# Editing a nanobody against a bacterial clan AA aspartic protease

The target is a bacterial clan AA aspartic protease, or possibly one domain of it. The site is mostly β-strand, with adjoining loops and a little helix.

Target sequence: MITGTVNPDREATISLPLRGPDEREQEIEAVIDTGFNGFLTLPPAVIMALDLAFIGRGRAILANGSEDLFDIHEATVDWGDQTLSVEAEAADADPLVGTALLYGHDLRIHMVDGGVVTIARLTA

Starting nanobody (VHH): DVQLQESGGGSVQAGGSLTLSCTASGLVYGIIRMGWYRQAPGKERELIATIGVTGAFYYKDSVQGRFIITRDNTGDNTKSTVTLQMNRLKPEDTAVYYCNTKLLEVGEETWGQGTRVTVSS

Predicted starting complex, target first:
């Protein structure tokens, strides 16, 4: 089970341990975003600090209908009792956790200041 | 366990087209990326194209614009199929093409047995 808190901006957040090659490690705070269908977004500074390998590109359709390409890197995350290899989209903004990583889990948010966030695996 | 079934391949004249297919079965919901590597005789295996569960894509520069990787999102959830459409084939595309899957669990990969593609001048 993963736990987190609701921050002063009313965002559900969790602490997420990340690993890169050569035993590089960093713990980040990520915002839970159920409107984001990917795994994870990371700012370029974190990607550089952890030396995360480039593995491809994604496409986003912007609000004006145009297409934007963004770089995707491989990140290793501690996700509850699992160590997972996920796609991290490069974005110069606060880290997000998306539904690709939340899939198969029960997300509970006590939406109050300092409220508890829990993420637990769904049983069959 | 994930099991792979590869199909397609064969021989074609330069300028021709071929389609490779790879179907993964078993615990497929844990697959995050599928794609192909290729290996020509005496060369190192090289990554050609991948597609992720969210649609993220990669193409090696030498095949970009000629090869198209797609993922089939139809059918039951026990299978995951990707297709590599190879157009305007060149003799240098001659190789054994290996389907590869990458799983959410770190260090988990599955490789196909390989599909031979031969492009004649």
């Amino acid at each position: 089970m993963i736990t987190g808190t609701v921050n002063p901006d009313r965002e559900a957040t969790i602490s997420l341990p990340l690993r890169g090659p050569d035993e590089r490690e960093q713990e980040i705070e990520a915002v839970i975003d159920t409107g984001f269908n990917g795994f994870l977004t990371l700012p370029p500074a974190v990607i550089m600090a952890l030396d995360l390998a480039f593995i491809g590109r994604g496409r986003a359709i912007l609000a004006n209908g145009s297409e934007d390409l963004f770089d995707i890197h491989e990140a290793t995350v501690d996700w509850g009792d699992q160590t997972l290899s996920v796609e991290a989209e490069a974005a110069d903004a606060d880290p997000l956790v998306g539904t690709a990583l939340l899939y198969g889990h029960d997300l509970r948010i006590h939406m109050v200041d300092g409220g508890v966030v829990t993420i637990a695996r769904l049983t069959a | 366990d994930v099991q792979l079934q590869e199909s397609g391949g064969g021989s074609v004249q330069a300028g021709g087209s071929l389609t490779l297919s790879c179907t993964a079965s078993g615990l497929v919901y844990g697959i995050i990326r599928m794609g192909w590597y290729r290996q020509a005789p005496g060369k190192e295996r090289e990554l050609i194209a991948t597609i992720g569960v969210t649609g993220a894509f990669y193409y090696k520069d030498s095949v970009q614009g000629r090869f198209i990787i797609t993922r089939d999102n139809t059918g039951d959830n026990t299978k995951s199929t990707v297709t590599l459409q190879m157009n305007r084939l060149k003799p240098e595309d001659t190789a054994v093409y290996y389907c590869n899957t990458k799983l959410l669990e770190v260090g988990e990969e599955t490789w196909g047995q390989g599909t031979r593609v031969t492009v004649s001048s």

Numbering runs sequentially along each chain, with no antibody scheme applied. Every structure and every effect on binding here is a computational prediction, not a measurement.

On the target, the site includes the strand segments I55–R59 and Q82–E87, the strand residues L69, I72 and E74, and the loop residues N37–F39, F54 and Y103. Each mutant is built on the best design so far, the incumbent, and compared with it.

## I32→L

I32→L in CDR1 is a predicted gain for binding. Isoleucine rests against target F39, while leucine keeps that contact and also reaches target S85, V86 and E87. Moving the branch one carbon farther from the backbone seems to let the same hydrophobic bulk bridge loop and strand. Binder L104 loses its contact with target L84, but L32 is carried forward.

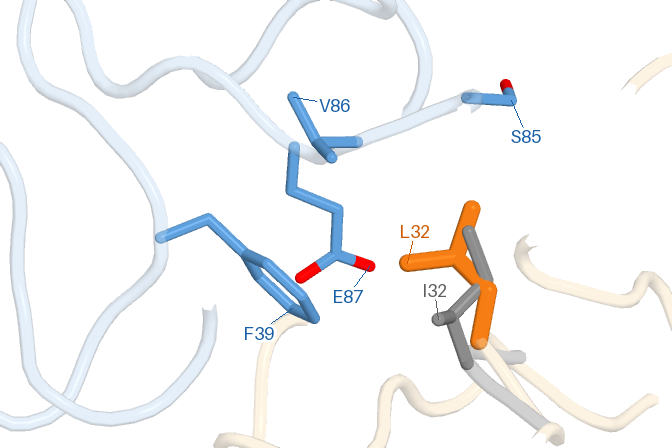
I32→L beside target F39, S85, V86 and E87, with the old side chain gray, the new one orange and target residues blue. Throughout, dashed lines are the polar contacts of just the one model drawn; the text goes by what most predictions agree on, which may be fewer bonds.

## R33→K

R33→K, placed in the incumbent's CDR1, shifts predicted binding unfavorably. Arginine lies against target I55 and forms a salt bridge with target E74. Lysine keeps the charge, yet makes no bridge and only grazes I55. Positive charge alone appears insufficient, and arginine's longer reach and broad guanidinium group probably matter. R33 stays.

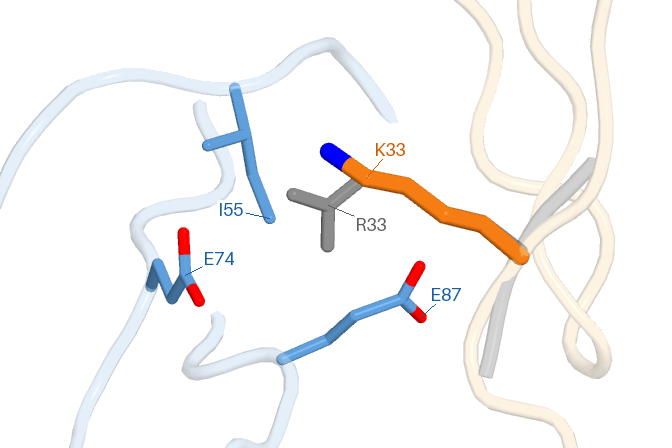
R33→K with target I55, E74 and E87.

## G52→S and F57→D

The computed verdict on G52→S with F57→D, both in CDR2, is a severely impaired binder. Serine adds a hydrogen bond to target E87, which glycine hardly contacts. Aspartate keeps the backbone hydrogen bond to target R57 but gives up the phenyl ring's packing against target R57, R59 and L69.

Even beside arginines, an acid may be a poor substitute for a ring that covers their long side chains. Crowding at binder position 52 could also contribute, and the effects cannot be separated. Neither edit is kept.

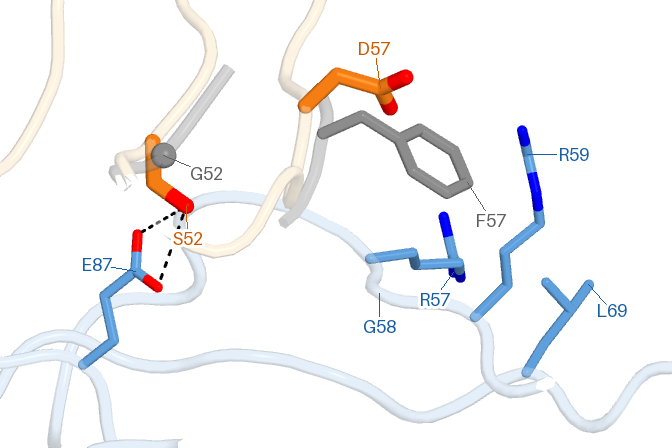
G52→S and F57→D with target R57, G58, R59, L69 and E87.

## L103→N

L103→N in CDR3 is a loss for modelled binding. Both side chains only brush target S85, so the contacts do not explain the result. Leucine might help shape the loop that presents binder L104 and V106, though that is conjecture. The incumbent keeps L103.

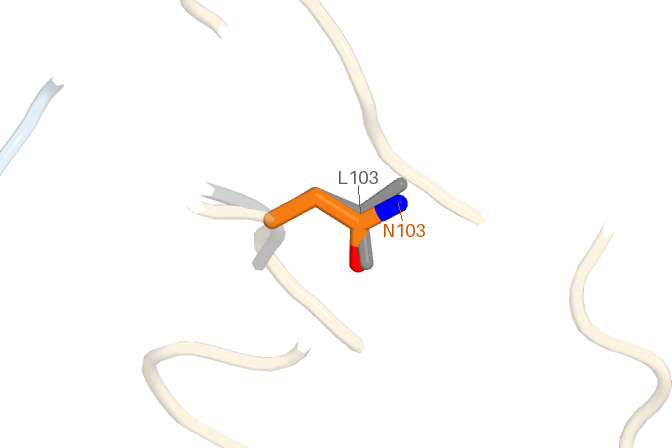
L103→N, with no target residue near enough to be drawn.

## K102→E

K102→E in CDR3 leaves predicted binding about where it was. Lysine forms a salt bridge with target E74, and glutamate instead puts a like charge next to that acid. Such a reversal would ordinarily carry a cost, so this bridge seems to contribute little, perhaps because water screens it. K102 remains.

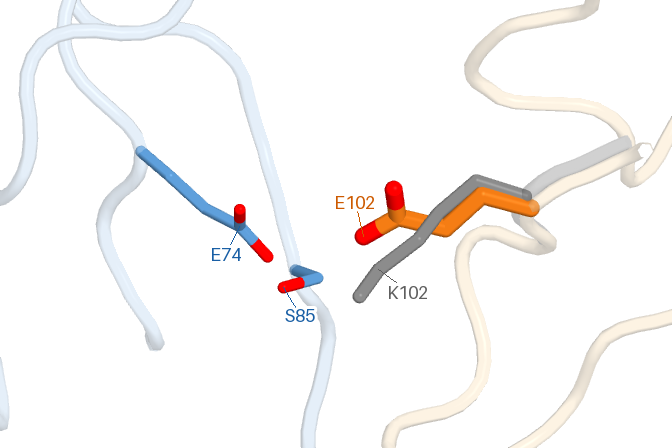
K102→E with target E74 and S85.

## Y58→E

For Y58→E in CDR2, the prediction is a much weaker binder. Tyrosine spreads over target F54, I55 and G56, whereas glutamate holds only G56. Elsewhere, binder T54 picks up target G38 and binder F57 loses target L69. The likely problem is replacing a broad ring with a charge beside a nonpolar patch. The edit is dropped.

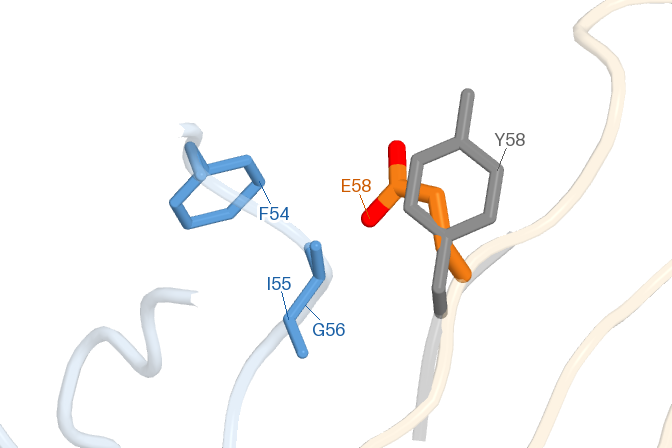
Y58→E with target F54, I55 and G56.

## R33→A and V53→W

R33→A in CDR1 with V53→W in CDR2 is a large predicted loss for binding. Alanine makes no lasting contact, giving up both the packing on target I55 and the salt bridge to target E74. Tryptophan sits on target F39, as valine does, and adds a backbone hydrogen bond to target E87, while binder L32 loses F39.

Removing arginine is a plausible cause, given the lysine mutant, but the large indole may also displace L32. Neither edit is isolated here, and neither is kept.

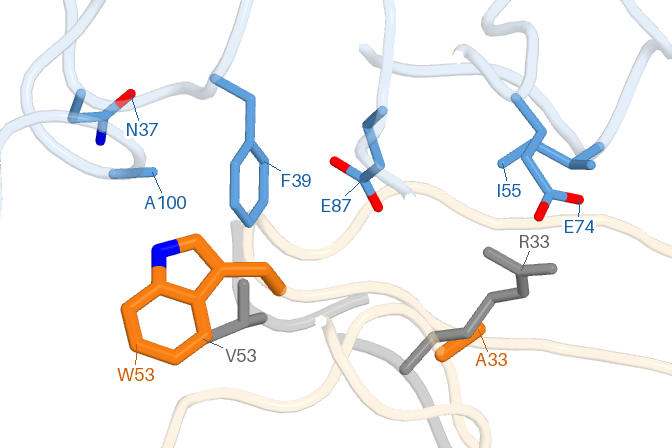
R33→A and V53→W with target N37, F39, I55, E74, E87 and A100.

## L32→A

L32→A moves the incumbent's expected binding in the unfavorable direction. Leucine spans target F39, S85, V86 and E87, while alanine just skims S85 and E87. Together with the isoleucine comparison, this suggests that the CDR1 position needs both hydrophobic volume and a shape that reaches the strand. L32 stays.

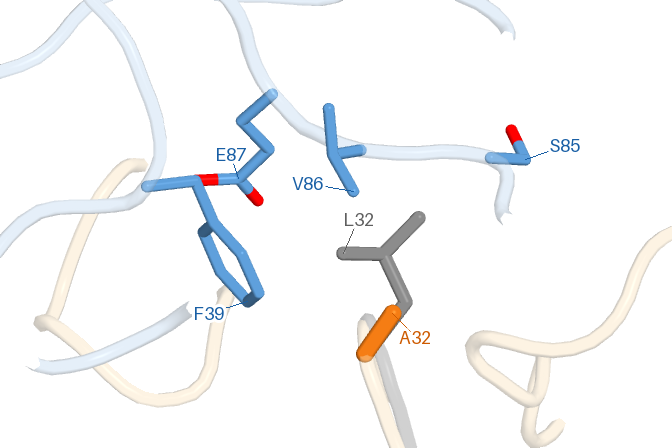
L32→A with target F39, S85, V86 and E87.

## T50→Y and G52→Y

The CDR2 mutant carrying T50→Y and G52→Y is computed to be a greatly impaired binder. The original residues make only marginal contact. Y50 now packs against target I55 and hydrogen-bonds to its backbone, and Y52 presses on target I55 and E87.

Meanwhile, binder R33 loses its bridge to target E74, and binder F57 loses its packing on target R57 and L69. The added bulk may wedge the surfaces apart, making local contacts at the expense of established ones. Both edits are discarded.

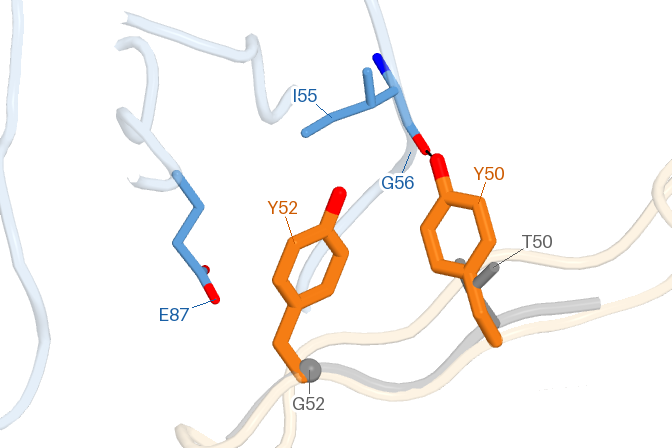
T50→Y and G52→Y with target I55, G56 and E87.

## G52→E

G52→E is a major loss for predicted binding. Glycine sits at the edge of contact with target E87. The mutant cannot be placed reliably on the target, so it has no contacts to interpret. An acid near E87 could be repelled, but serine and tyrosine also appear here in poorly faring double mutants, making lack of room a possible common explanation. G52 stays.

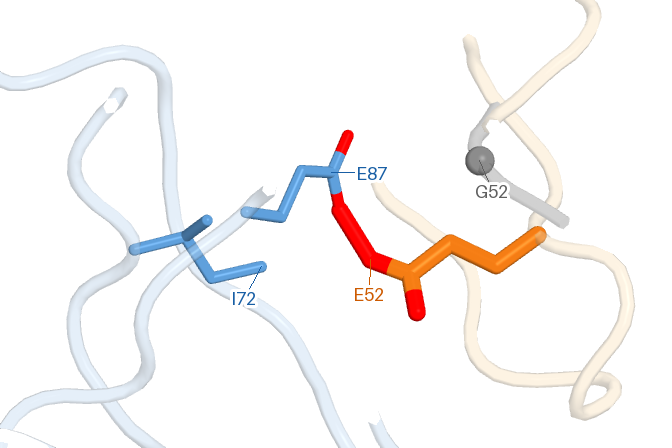
G52→E with target I72 and E87.

## A56→G

A56→G, placed in the incumbent's CDR2, shifts modelled binding favorably. Alanine lightly touches target R57, I72 and E87, and glycine is similarly peripheral to target R57, G58 and I72. Binder F57 also loses target L69, so the contacts offer no clear reason for the gain. Glycine's backbone freedom may ease the turn leading into F57. The edit joins the incumbent.

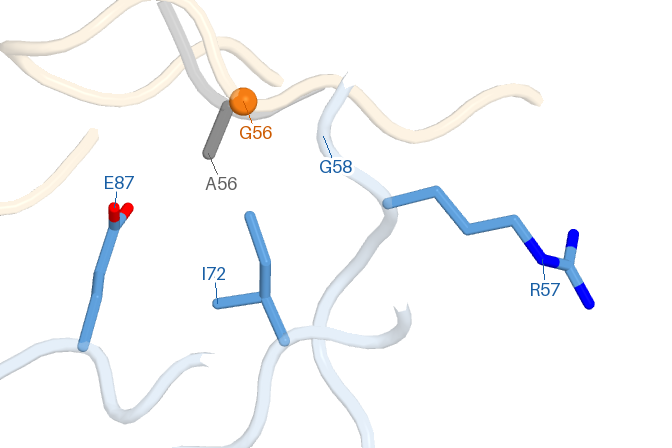
A56→G with target R57, G58, I72 and E87.

## G56→N

The predicted verdict on G56→N, at the binder's new glycine, is an impaired binder. Asparagine replaces glancing contacts with packing on target I72 and a hydrogen bond to target E87, while binder R33 comes off target I55. Since glycine fares better than both alanine and asparagine, small size or flexibility appears to count for more here than direct contact. Glycine is retained.

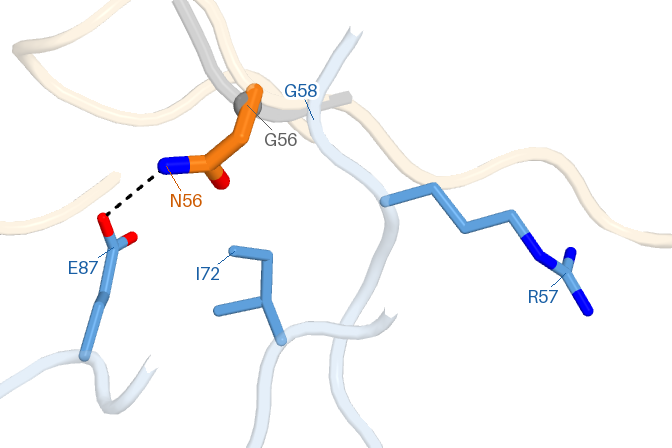
Binder G56→N with target R57, G58, I72 and E87.

## Y58→T

Y58→T is a steep loss for computed binding. In this incumbent, tyrosine leans on target F54. The threonine mutant yields no trustworthy arrangement of the complex, so any explanation is tentative. A short, β-branched side chain probably cannot cover the surface that a ring does. Y58 stays.

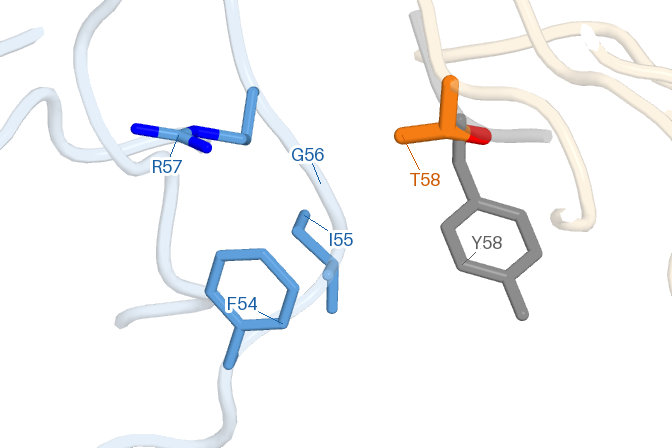
Y58→T with target F54, I55, G56 and R57.

## Y58→H

Putting Y58→H into the incumbent lowers predicted binding. Tyrosine's packing against target F54 gives way to faint contact with target F54, I55 and G56. The penalty is smaller than with glutamate or threonine, which suggests that a flat aromatic ring preserves part of tyrosine's role, even when smaller and more polar. The edit is not kept.

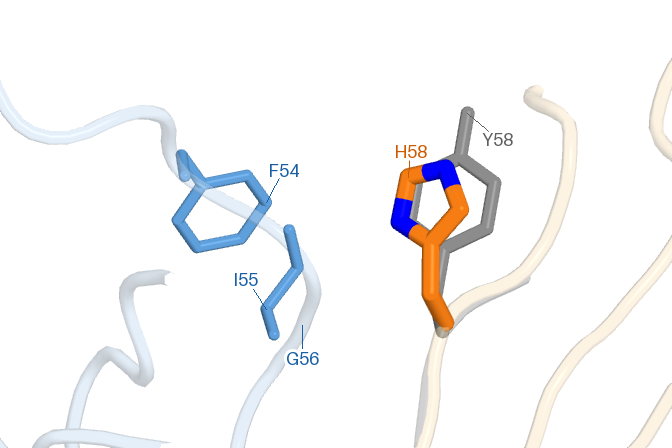
Y58→H with target F54, I55 and G56.

## R33→F

For R33→F, the modelled verdict is a severely impaired binder. Arginine here contacts target I55 and pairs with target E87, its partner in the starting design as well. Phenylalanine packs against both residues but cannot form a salt bridge. Covering a carboxylate without offering a polar partner is probably costly, and the position seems to need arginine's combination of shape and charge. R33 is retained.

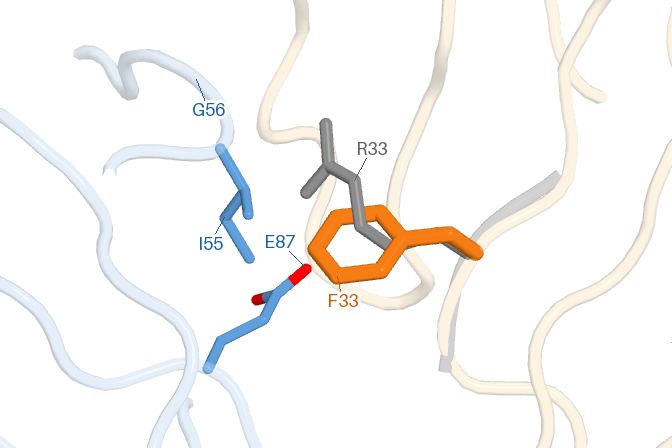
R33→F with target I55, G56 and E87.

## G30→R and L104→M

G30→R in CDR1 with L104→M in CDR3 is a predicted gain for binding. Glycine has no stable target contact, and arginine only grazes target Q82 and L84. Methionine keeps leucine's contact with target F39 and its backbone hydrogen bond to target S85, and adds packing on L84. Elsewhere, binder T54 gains target N37, binder R33 loses target I55, and binder V106 loses target S85.

A flexible methionine spanning F39 and L84 is a plausible explanation, but the added arginine could also help near this acidic target. Neither is tested alone, and both are carried forward.

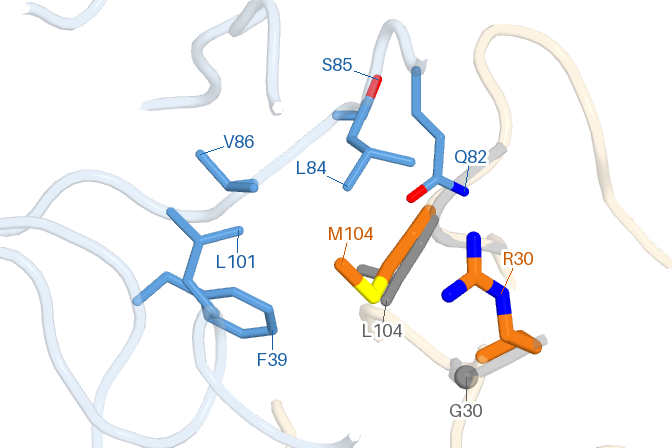
G30→R and L104→M with target F39, Q82, L84, S85, V86 and L101.

## Y58→T

Y58→T, placed in the updated incumbent, shifts expected binding sharply downward. Tyrosine now only skirts target F54, I55 and G56, and threonine stays loosely near the latter two. Binder T54 gains target G38, while binder K102 loses its bridge to target E74.

These changes hardly account for so large a drop, especially as the bridge looks dispensable in K102→E. The ring may also support the conformation of CDR2. Y58 stays.

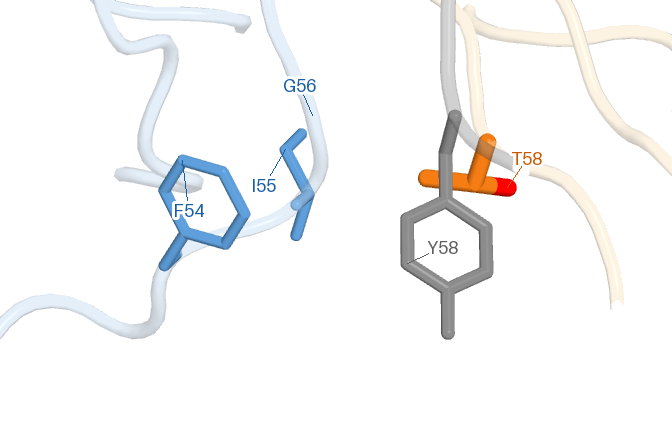
Y58→T with target F54, I55 and G56.

## V53→I

The V53→I mutant is predicted to be an equivalent binder. Both side chains sit against target F39 from CDR2, and the extra carbon finds no new partner. Valine apparently supplies enough hydrophobic surface already, and the incumbent is unchanged.

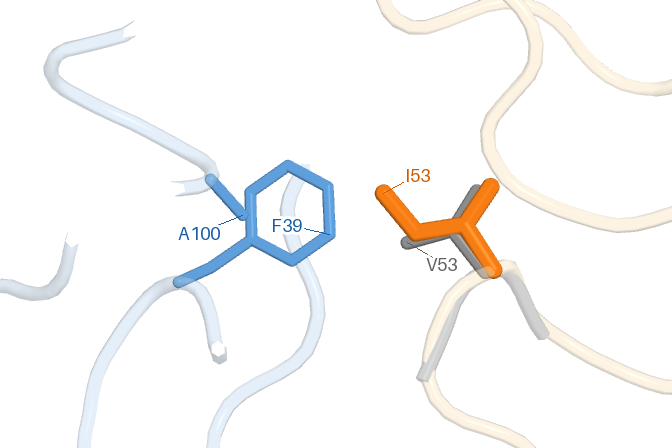
V53→I with target F39 and A100.

## The final design

The overall best design carries G30→R, I32→L, A56→G and L104→M. It is predicted to bind far better than the starting nanobody, and its interface is modelled with confidence.

Final sequence: DVQLQESGGGSVQAGGSLTLSCTASGLVYRILRMGWYRQAPGKERELIATIGVTGGFYYKDSVQGRFIITRDNTGDNTKSTVTLQMNRLKPEDTAVYYCNTKLMEVGEETWGQGTRVTVSS

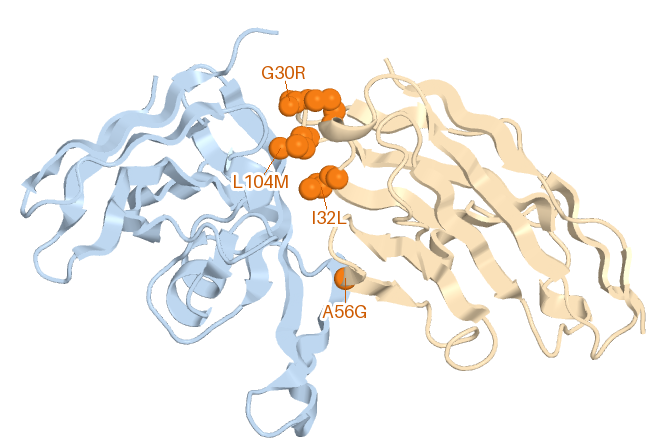
The whole final complex, with the target pale blue, the binder pale orange and the side chains that differ from the start as orange spheres.

## What this target wants from a binder

The predictions favor medium-sized hydrophobic side chains around target F39 and the T83–E87 strand. That means leucine at binder position 32, valine or isoleucine at 53, and methionine at 104, whose benefit is seen only together with R30. Binder M104 and F57 make backbone hydrogen bonds to target S85 and R57, respectively, and the F57 ring covers target R57 and R59. Binder Y29, T54 and V106 add packing, though their preferences are untested.

Near target E74 and E87, the predictions favor arginine at binder position 33, while the charge at 102 matters little. They also favor glycine at binder positions 52 and 56, tyrosine at 58 and leucine at 103, even though these make little direct contact in the final complex.

On this computed evidence, avoid replacing binder R33, trimming L32, removing the Y58 ring or putting asparagine at 103. Be wary of crowding CDR2 around positions 50, 52 and 56, where new hydrogen bonds and packing repeatedly accompany weaker predicted binding.